Client: The target is a thioesterase domain-containing protein from unclassified Candidatus Tectomicrobia.

Target sequence: MLERWKGNFNGLVGLQFVDGGEGFAKIRLPVRPEVLQPWGTVHGGAVATLLDVTGGVGAHLSYPRGTRLVTVEMKINYIAPQGEGALLAESEMLHRGRRTTVWKVQAVDEAEGRLRAVATMTYMVIAGEPEGFPG

Starting minibinder sequence: GEEELRRMLIELMREFKRLVMRAEAIAASADSVDEEEYEEKLEELEDDIFDLLRKFNRLRKEIKKRGYEELLKVLDEGLEEFLAFFREVLYNN

Backbone model:
């Protein structure tokens, strides 16, 4: 997982891991020309990738070792554009089930903390033994 | 109490040091093991790094809940060192 950001889409977008634990993760997306729309704001797809990975890392940290998760649903509300600096995303677990987990993820402008996007994410367990977590 | 949480932090810092040594050993073995074996070692290291991150954050949450501000500062210093190592492994590995 750690080396797999090098040379893959997460690395191509430029995601930077900040922190994480059971029930949360924080990931940073620096604004770079490669992630901009022609008119100078971060592409909605790059924002979506940031939100998806931030929820996904939090979910991975909230399930037993060896658990495999895939995204099944994301609903994104784009609140305001980002043209410079960086986005900081933070995820919060809303539900941890046997086969599914639901997350809230927010992205803010790193410098001032103003909300840029918010998402609800659903991930599904596709492999591993999800034993011993609270019902 | 605070003494028990301090002992837990010391143990996490010992575990961190062992992970650093393992990372160096894996890097040194890159030319002497086949690709599949090397990838398995890296995956196990990654899993253990995430396990330790969970432990740090669980302990941080408990220390904050109890209001042990000086111990929280010590933990945050150790966690920052660990996160720097984590990011190095993530980006440069």
């Amino acid at each position: 997982m750690l080396e797999r950001w090098k040379g893959n889409f997460n690395g191509l977008v430029g995601l930077q891991f900040v922190d994480g634990g059971e029930g949360f993760a924080k990931i940073r997306l620096p604004v770079r020309p490669e992630v901009l729309q022609p008119w100078g704001t971060v592409h909605g797809g790059a924002v979506a990738t940031l939100l998806d990975v931030t929820g996904g890392v939090g979910a991975h940290l909230s399930y037993p070792r060896g658990t495999r998760l895939v995204t099944v649903e994301m609903k994104i509300n784009y609140i305001a554009p980002q043209g410079e600096g960086a986005l900081l995303a933070e995820s919060e677990m809303l539900h941890r089930g046997r086969r599914t987990t639901v997350w809230k993820v927010q992205a803010v402008d790193e410098a001032e903390g103003r909300l840029r996007a918010v998402a609800t994410m659903t991930y599904m367990v596709i492999a591993g033994e999800p034993e011993g977590f609270p019902g | 109490g605070e003494e028990e949480l301090r002992r837990m932090l010391i143990e996490l810092m010992r575990e961190f040091k062992r992970l650093v040594m393992r990372a160096e050993a894996i890097a040194a073995s890159a030319d002497s093991v086949d690709e599949e074996e090397y990838e398995e070692k890296l995956e196990e290291l990654e899993d253990d790094i995430f396990d330790l991150l969970r432990k740090f954050n669980r302990l941080r949450k408990e220390i904050k809940k109890r209001g042990y501000e000086e111990l929280l500062k010590v933990l945050d210093e150790g966690l920052e060192e660990f996160l720097a190592f984590f990011r190095e492994v993530l980006y440069n590995n």

Consultant: Every structure and outcome here is a computed prediction, not a laboratory measurement.

Client: The binder's Arg54, on helix 2, rests against the target's Leu61 and hydrogen-bonds to the backbone there and at His60. True or false: R54A would boost affinity.

Consultant: False; predicted affinity goes down, and no reliable bound arrangement emerges. Alanine probably costs the binder both reach and hydrogen-bond donors. The starting sequence remains the working design.

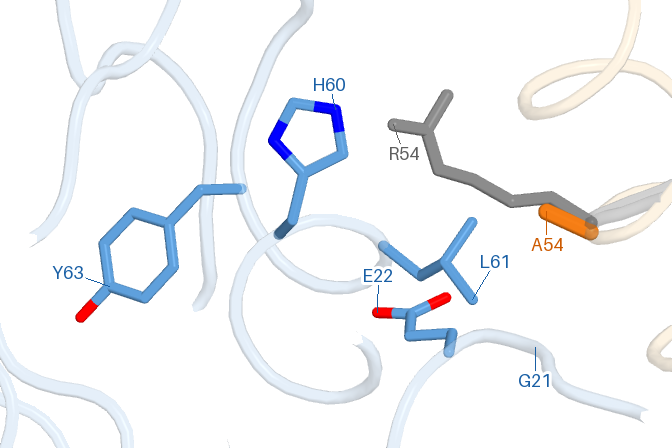
R54A overlaid on the earlier pose near target Gly21, Glu22, His60, Leu61 and Tyr63, with the old side chain gray, the new orange and target residues blue. Only one of the repeated predictions is pictured each time, with dashes for its possible hydrogen bonds; the discussion ignores those that don't recur across predictions.

Client: Binder Asp48 forms a salt bridge with target Arg65, while Leu90, on helix 3, touches target Leu2, Trp5 and Phe17. Assess whether D48Q/L90W damages binding.

Consultant: It does; predicted binding suffers, and the binder's placement becomes uncertain. Either the lost charge or tryptophan's bulk could be responsible.

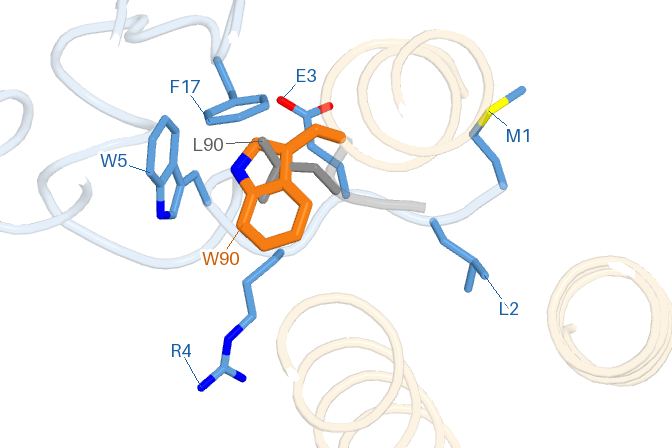
L90W beside target Leu2, Trp5 and Phe17.

Client: On binder helix 2, Glu44 only grazes target Arg65, and Leu53 lies against target Phe17 and Gly20. Does E44L/L53T favour or disfavour binding?

Consultant: It disfavours binding in the prediction, which gives no dependable pose. Small, polar threonine may cover that nonpolar patch poorly, though the changes aren't separated.

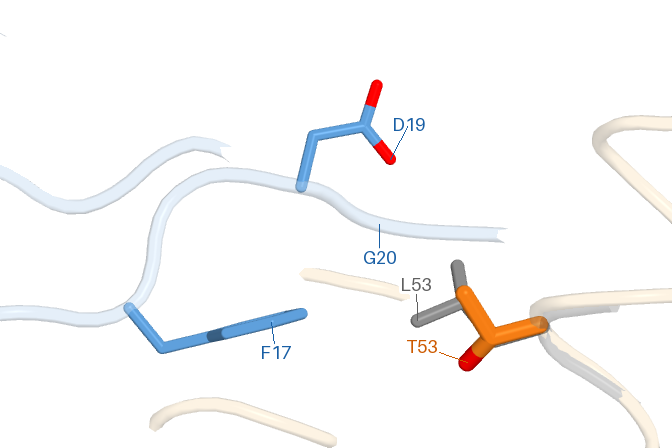
L53T overlaid on the earlier pose near target Phe17, Asp19 and Gly20.

Client: Binder Leu42 has no lasting target contact, whereas Phe50, also on helix 2, meets target Met1, Leu2 and Leu61. Is binding preserved in the L42F/F50E variant?

Consultant: No, it's predicted to be reduced, with no clear docking position. Placing a carboxylate among hydrophobic side chains is a plausible cost, but L42F may contribute.

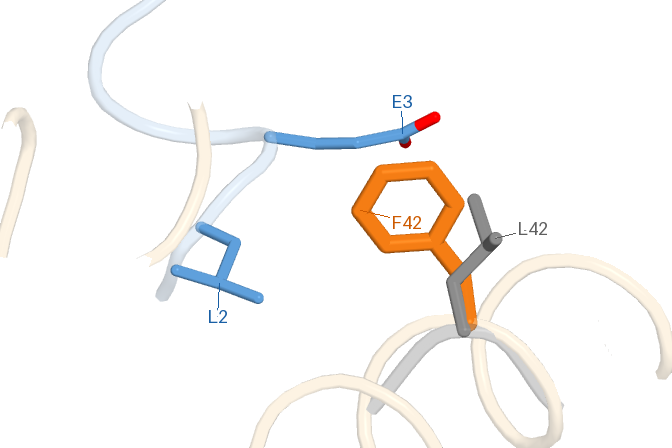
L42F overlaid on the earlier pose near target Leu2 and Glu3.

Client: True or false: D48E, at the binder aspartate that pairs with target Arg65, would boost affinity.

Consultant: False; computed affinity goes down, and the complex is poorly defined. Glutamate keeps the charge but adds a carbon, so geometry may matter as well as charge.

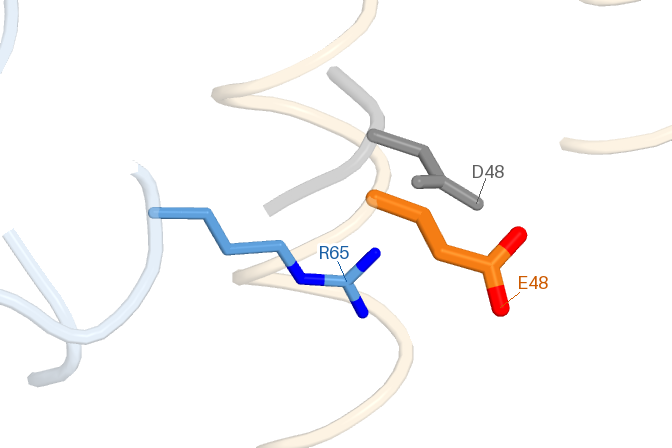
D48E beside target Arg65.

Client: Binder Glu46 touches target Met1 and Leu2 and hydrogen-bonds to their backbone. On helix 3, Val89 touches target Leu2, while Tyr91 meets target Gln16 and bonds to Phe17's backbone. Assess whether E46A/V89A/Y91F damages binding.

Consultant: It does; modelled binding suffers, leaving no trustworthy pose. Hydrogen-bonding groups and packing surface disappear together, so no single change can be blamed.

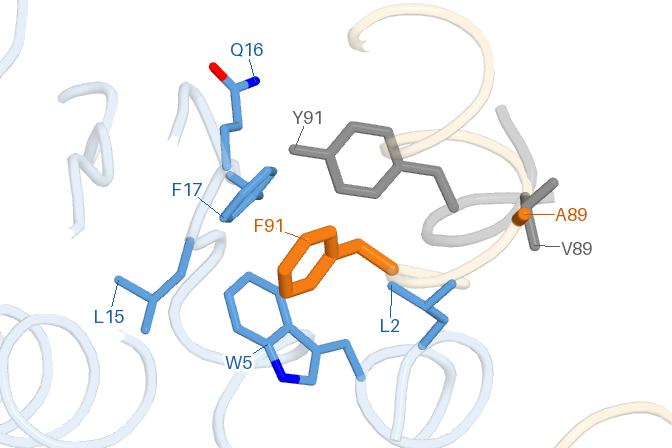
Y91F and V89A overlaid on the earlier pose near target Leu2, Gln16 and Phe17.

Client: Leu83, on binder helix 3, leans on target Asp19. Comment on whether L83V favours or disfavours binding.

Consultant: It disfavours predicted binding, and the binder can't be placed reliably. Valine is shorter and less suited to helices, either of which might matter.

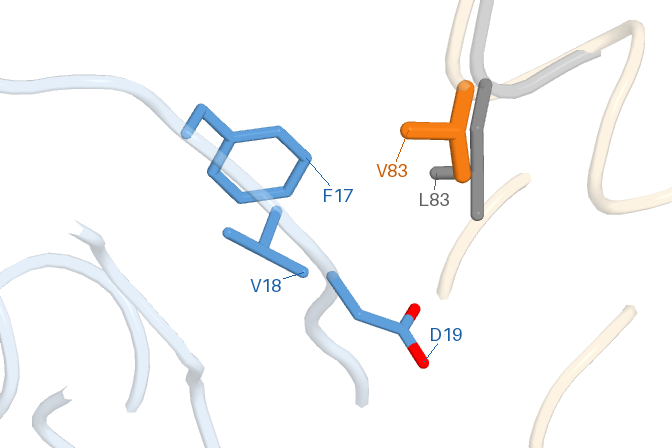
L83V overlaid on the earlier pose near target Phe17, Val18 and Asp19.

Client: Binder Asp51 also forms a salt bridge with target Arg65, and binder Val89 touches target Leu2. Is binding preserved with D51T/V89I?

Consultant: No, it's expected to weaken, and the new contacts are uncertain. Threonine gives up the charge pairing and isoleucine might crowd its neighbours; either could explain it.

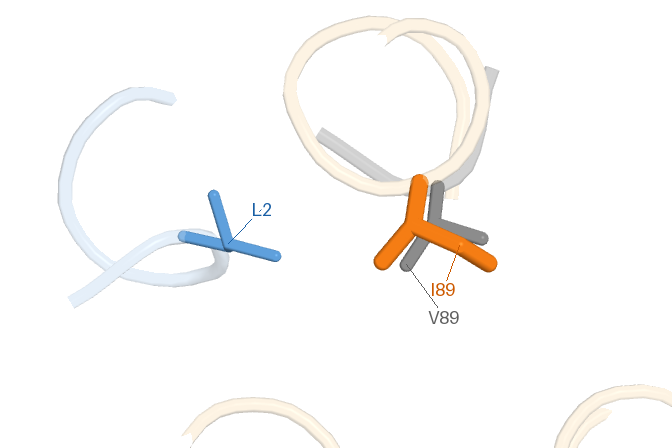
V89I beside target Leu2.

Client: On binder helix 2, Leu42 lacks a steady partner and Arg58 just brushes target Glu22. True or false: L42Q/R58L would boost affinity.

Consultant: False; predicted affinity goes down, without a convincing pose. Those sparse original contacts don't explain the loss.

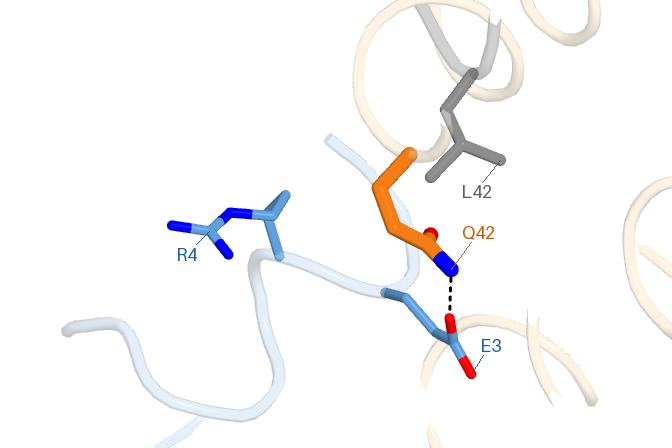
L42Q near target Glu3 and Arg4.

Client: Binder Tyr91 lies against target Gln16 and hydrogen-bonds to Phe17's backbone. Assess whether Y91E alone damages binding.

Consultant: It does; computed binding suffers, and the placement is unclear. In this design, the ring or its hydroxyl may help hold helix 3 against the target's strand.

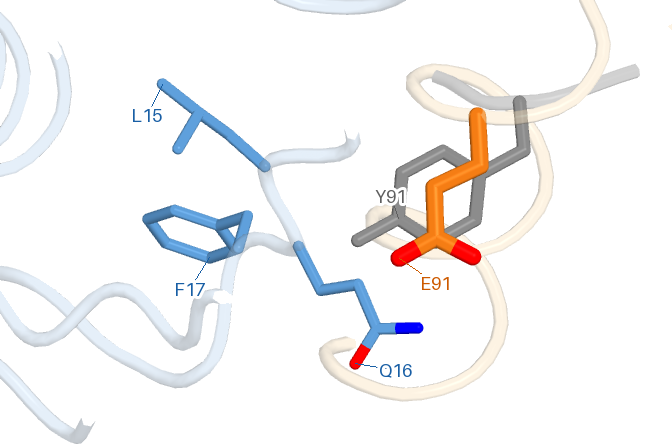
Y91E beside target Leu15, Gln16 and Phe17.

Client: Binder Phe50 contacts target Met1, Leu2 and Leu61, binder Asp51 pairs with target Arg65, and binder Leu83 touches target Asp19. Does F50M/D51N/L83R favour or disfavour binding?

Consultant: It disfavours modelled binding, with no settled arrangement. An aromatic ring, a negative charge and a nonpolar contact are altered at once, so the cause stays open.

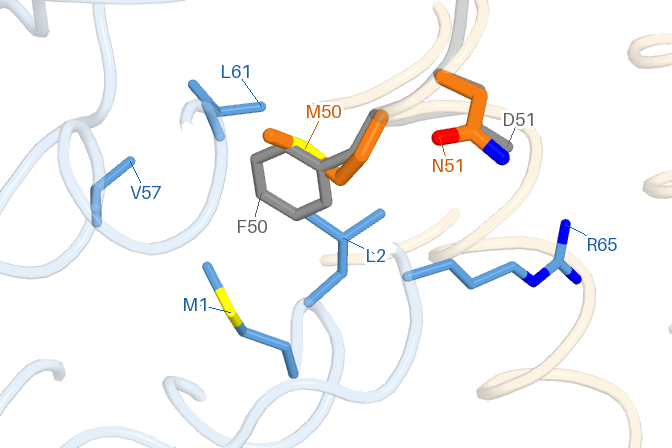
F50M and D51N overlaid on the earlier pose near target Met1, Leu2, Leu61 and Arg65.

Client: Arg87, on binder helix 3, lies along target Phe17 and hydrogen-bonds to Val18's backbone. Is binding preserved with R87Q?

Consultant: No, predicted binding is reduced and the pose is doubtful. Glutamine can donate hydrogen bonds but may lack the necessary reach. The working design is still the starting sequence.

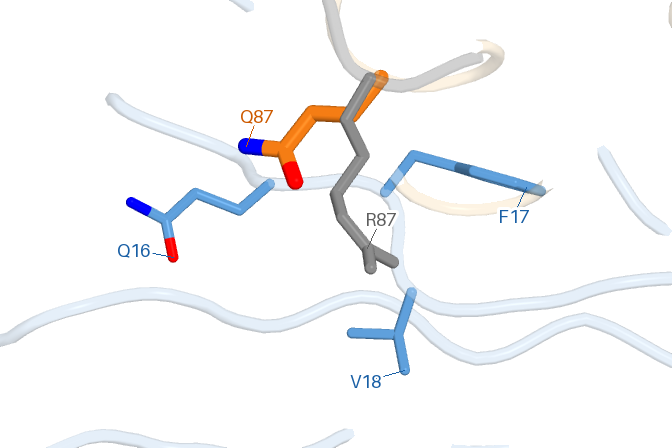
R87Q overlaid on the earlier pose near target Gln16, Phe17 and Val18.

Client: Asn57, on binder helix 2, touches target Phe24 and hydrogen-bonds to Gly20's backbone. True or false: N57H would boost affinity.

Consultant: True, predicted affinity goes up by a large margin. His57 keeps those contacts and adds a hydrogen bond to target Asp19. Binder Arg87 gains packing against target Val18, while binder Arg54 loses its bond to target His60.

Histidine probably suits this spot because its ring offers a flat surface to target Phe24 and nitrogens for polar partners along the strand. N57H enters the working design.

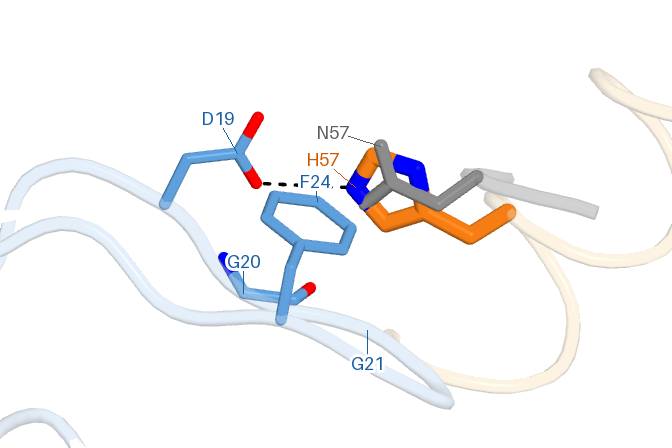
N57H among target Asp19, Gly20, Gly21 and Phe24.

Client: Binder Asp47 now rests on target Arg65, and binder Phe86 on target Leu2 and Phe17. Binder Tyr91 still meets target Gln16 and Phe17's backbone. Assess whether D47G/F86V/Y91E damages binding.

Consultant: It doesn't; predicted binding improves, and all three changes are kept. Gly47 hardly reaches target Arg65, Val86 retains target Phe17, and Glu91 only skims target Lys6 and Gln16. Binder Glu44 gains a backbone hydrogen bond with target Arg65, and binder Phe50 reaches target Phe17. Binder Arg58 and Leu90 lose target Glu22 and Trp5, respectively.

Smaller side chains may let the helices settle differently, but no change is isolated. Y91E hurt on its own earlier, so its effect may depend on context or be outweighed here.

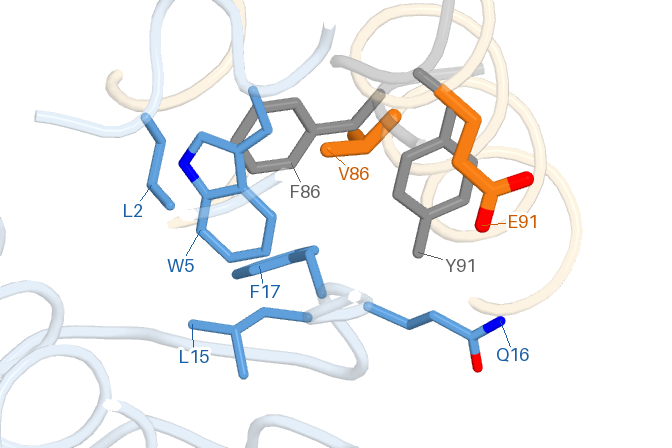
Y91E and F86V near target Leu2, Trp5, Gln16 and Phe17.

Client: Glu39, on binder helix 2, forms a salt bridge with target Arg4 but sits near the like-charged target Glu3. Comment on whether E39D favours or disfavours binding.

Consultant: It does neither; predicted binding is about level, so the working design stays. Asp39 scarcely touches target Arg4. Less repulsion may offset the weaker attraction.

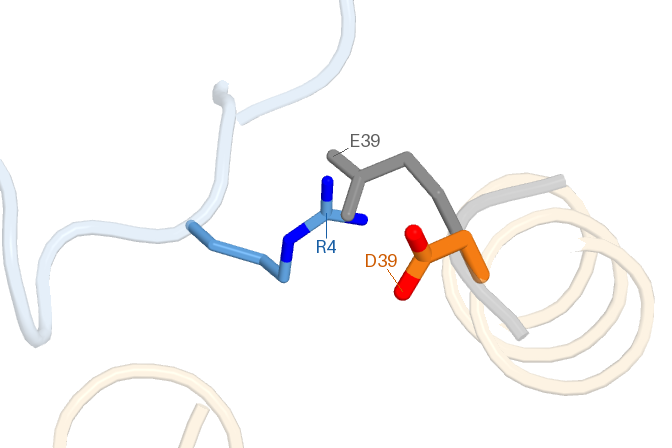
E39D beside target Arg4.

Client: So binder Glu39 still pairs with target Arg4, and binder Leu42 has no consistent contact. Is binding preserved with E39D/L42I?

Consultant: Preserved and improved, in the prediction, and both changes join the working design. Asp39 forms a salt bridge with target Arg4, and Ile42 packs against that same arginine. Binder Asn93 adds a backbone hydrogen bond with it, and binder Arg58 regains its salt bridge to target Glu22.

Since E39D alone was neutral, L42I appears to make the difference, alone or with the aspartate. Its branched side chain may steady the arginine.

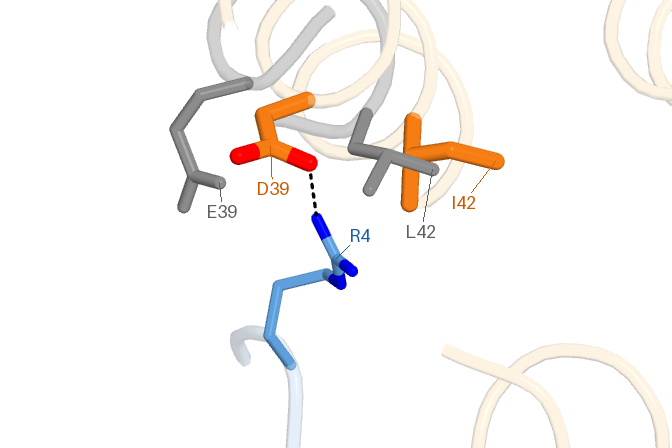
E39D and L42I beside target Arg4.

Client: Binder Phe50 now nestles against target Leu2, Phe17 and Leu61. True or false: F50L would boost affinity.

Consultant: False; modelled affinity goes down. Leu50 touches target Met1, Leu2 and Leu61 but misses Phe17, although binder His57 picks up a bond to target Gly20's backbone. The larger aromatic ring probably spans this patch better, and Phe50 stays.

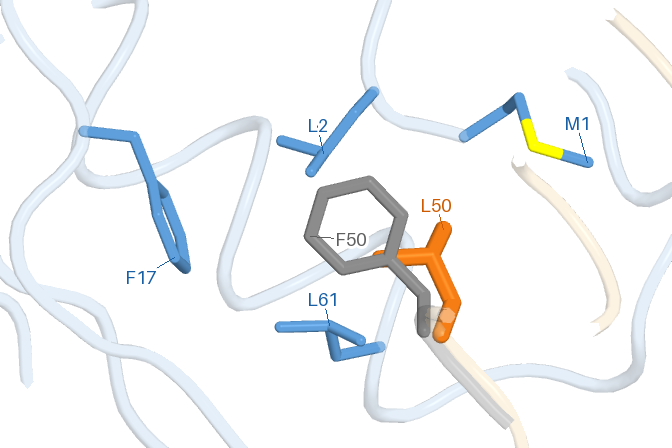
F50L among target Met1, Leu2, Phe17 and Leu61.

Client: Binder Asp48 pairs with target Arg65, while binder His57 bonds to target Asp19 and touches Phe24. Assess whether D48S/H57S damages binding.

Consultant: It does; predicted binding suffers. Ser48 makes little contact with target Arg65, and Ser57 shifts to target Gly21 and Glu22, bonding to the latter's backbone. Binder Phe50 loses target Phe17, and binder Leu53 trades target Phe17 and Gly20 for Leu61.

New contacts from binder Arg54 to target His60 and binder Leu83 to target Phe17 apparently don't compensate. Either serine could be responsible, and neither is kept.

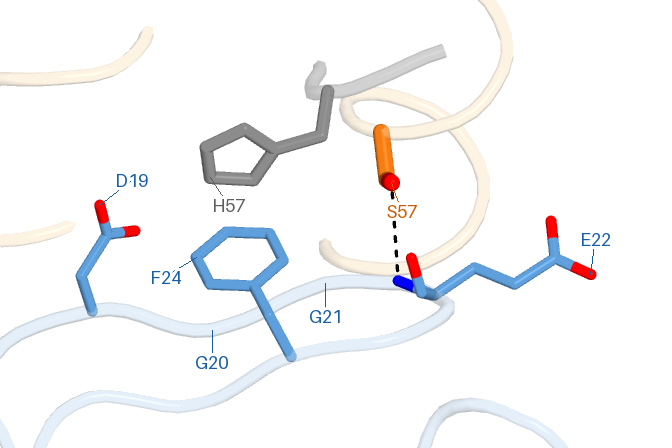
H57S near target Asp19, Gly21, Glu22 and Phe24.

Client: Binder Asp39 and Ile42 engage target Arg4, and binder Arg87 lies along target Phe17 and Val18, bonding to their backbone. Is binding preserved with D39E/I42M/R87Q?

Consultant: No, computed binding is reduced. Glu39 only grazes target Arg4, Met42 has no stable contact, and Gln87 keeps just the bond to target Phe17's backbone. Loosening at either site could explain it, and R87Q was also unfavourable alone.

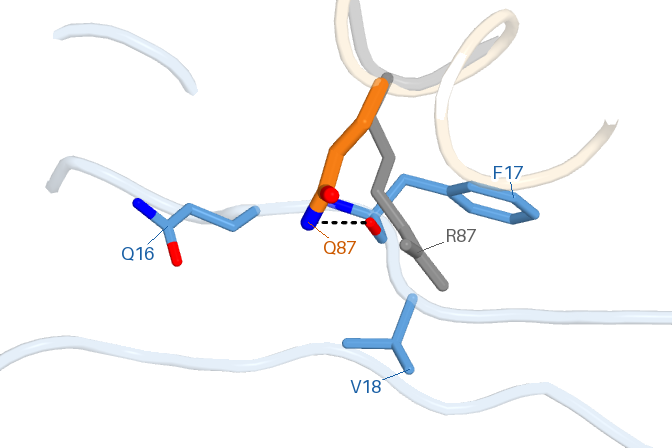
R87Q beside target Gln16, Phe17 and Val18.

Client: Which design comes out best overall?

Consultant: The one carrying E39D/L42I/D47G/N57H/F86V/Y91E. It is predicted to bind far better than the start, with a confidently modelled interface.

Final sequence: GEEELRRMLIELMREFKRLVMRAEAIAASADSVDEEEYDEKIEELEGDIFDLLRKFHRLRKEIKKRGYEELLKVLDEGLEEFLAFVREVLENN

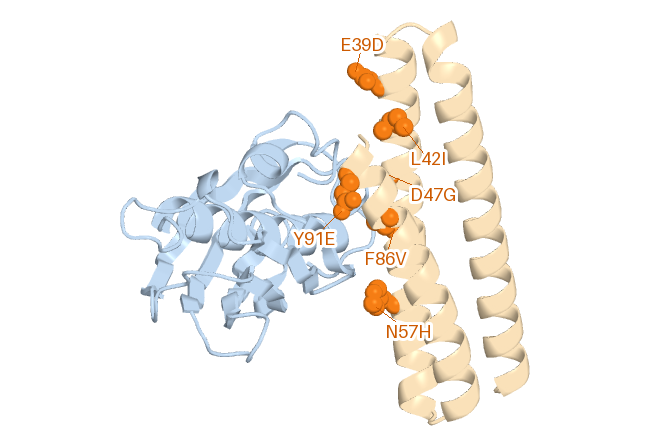
The final complex, with the target pale blue, the binder pale orange and side chains that differ from the start as orange spheres.

Client: What does this target want from a binder?

Consultant: The predictions favour hydrophobic cover for target Phe17, supplied by binder Phe50, Leu53, Val86 and Leu90, with the ring at 50 also reaching target Leu2 and Leu61. Histidine at binder position 57, linking target Asp19 and Phe24, is the clearest single gain. Long arginines at binder positions 54 and 87 combine packing with bonds to the target's backbone, and leucine is preferred to valine at 83.

Around that centre, they favour complementary charges: binder Asp48 and Asp51 for target Arg65, binder Arg58 for target Glu22, and binder Asp39, with nonpolar Ile42 alongside, for target Arg4.

They argue against shortening binder Arg54 or Arg87, shrinking Phe50 or lengthening Asp48. Polar residues at 50 or 53, extra bulk at 90 and uncharged residues at 48 or 51 also look unfavourable, though that evidence comes only from combined changes.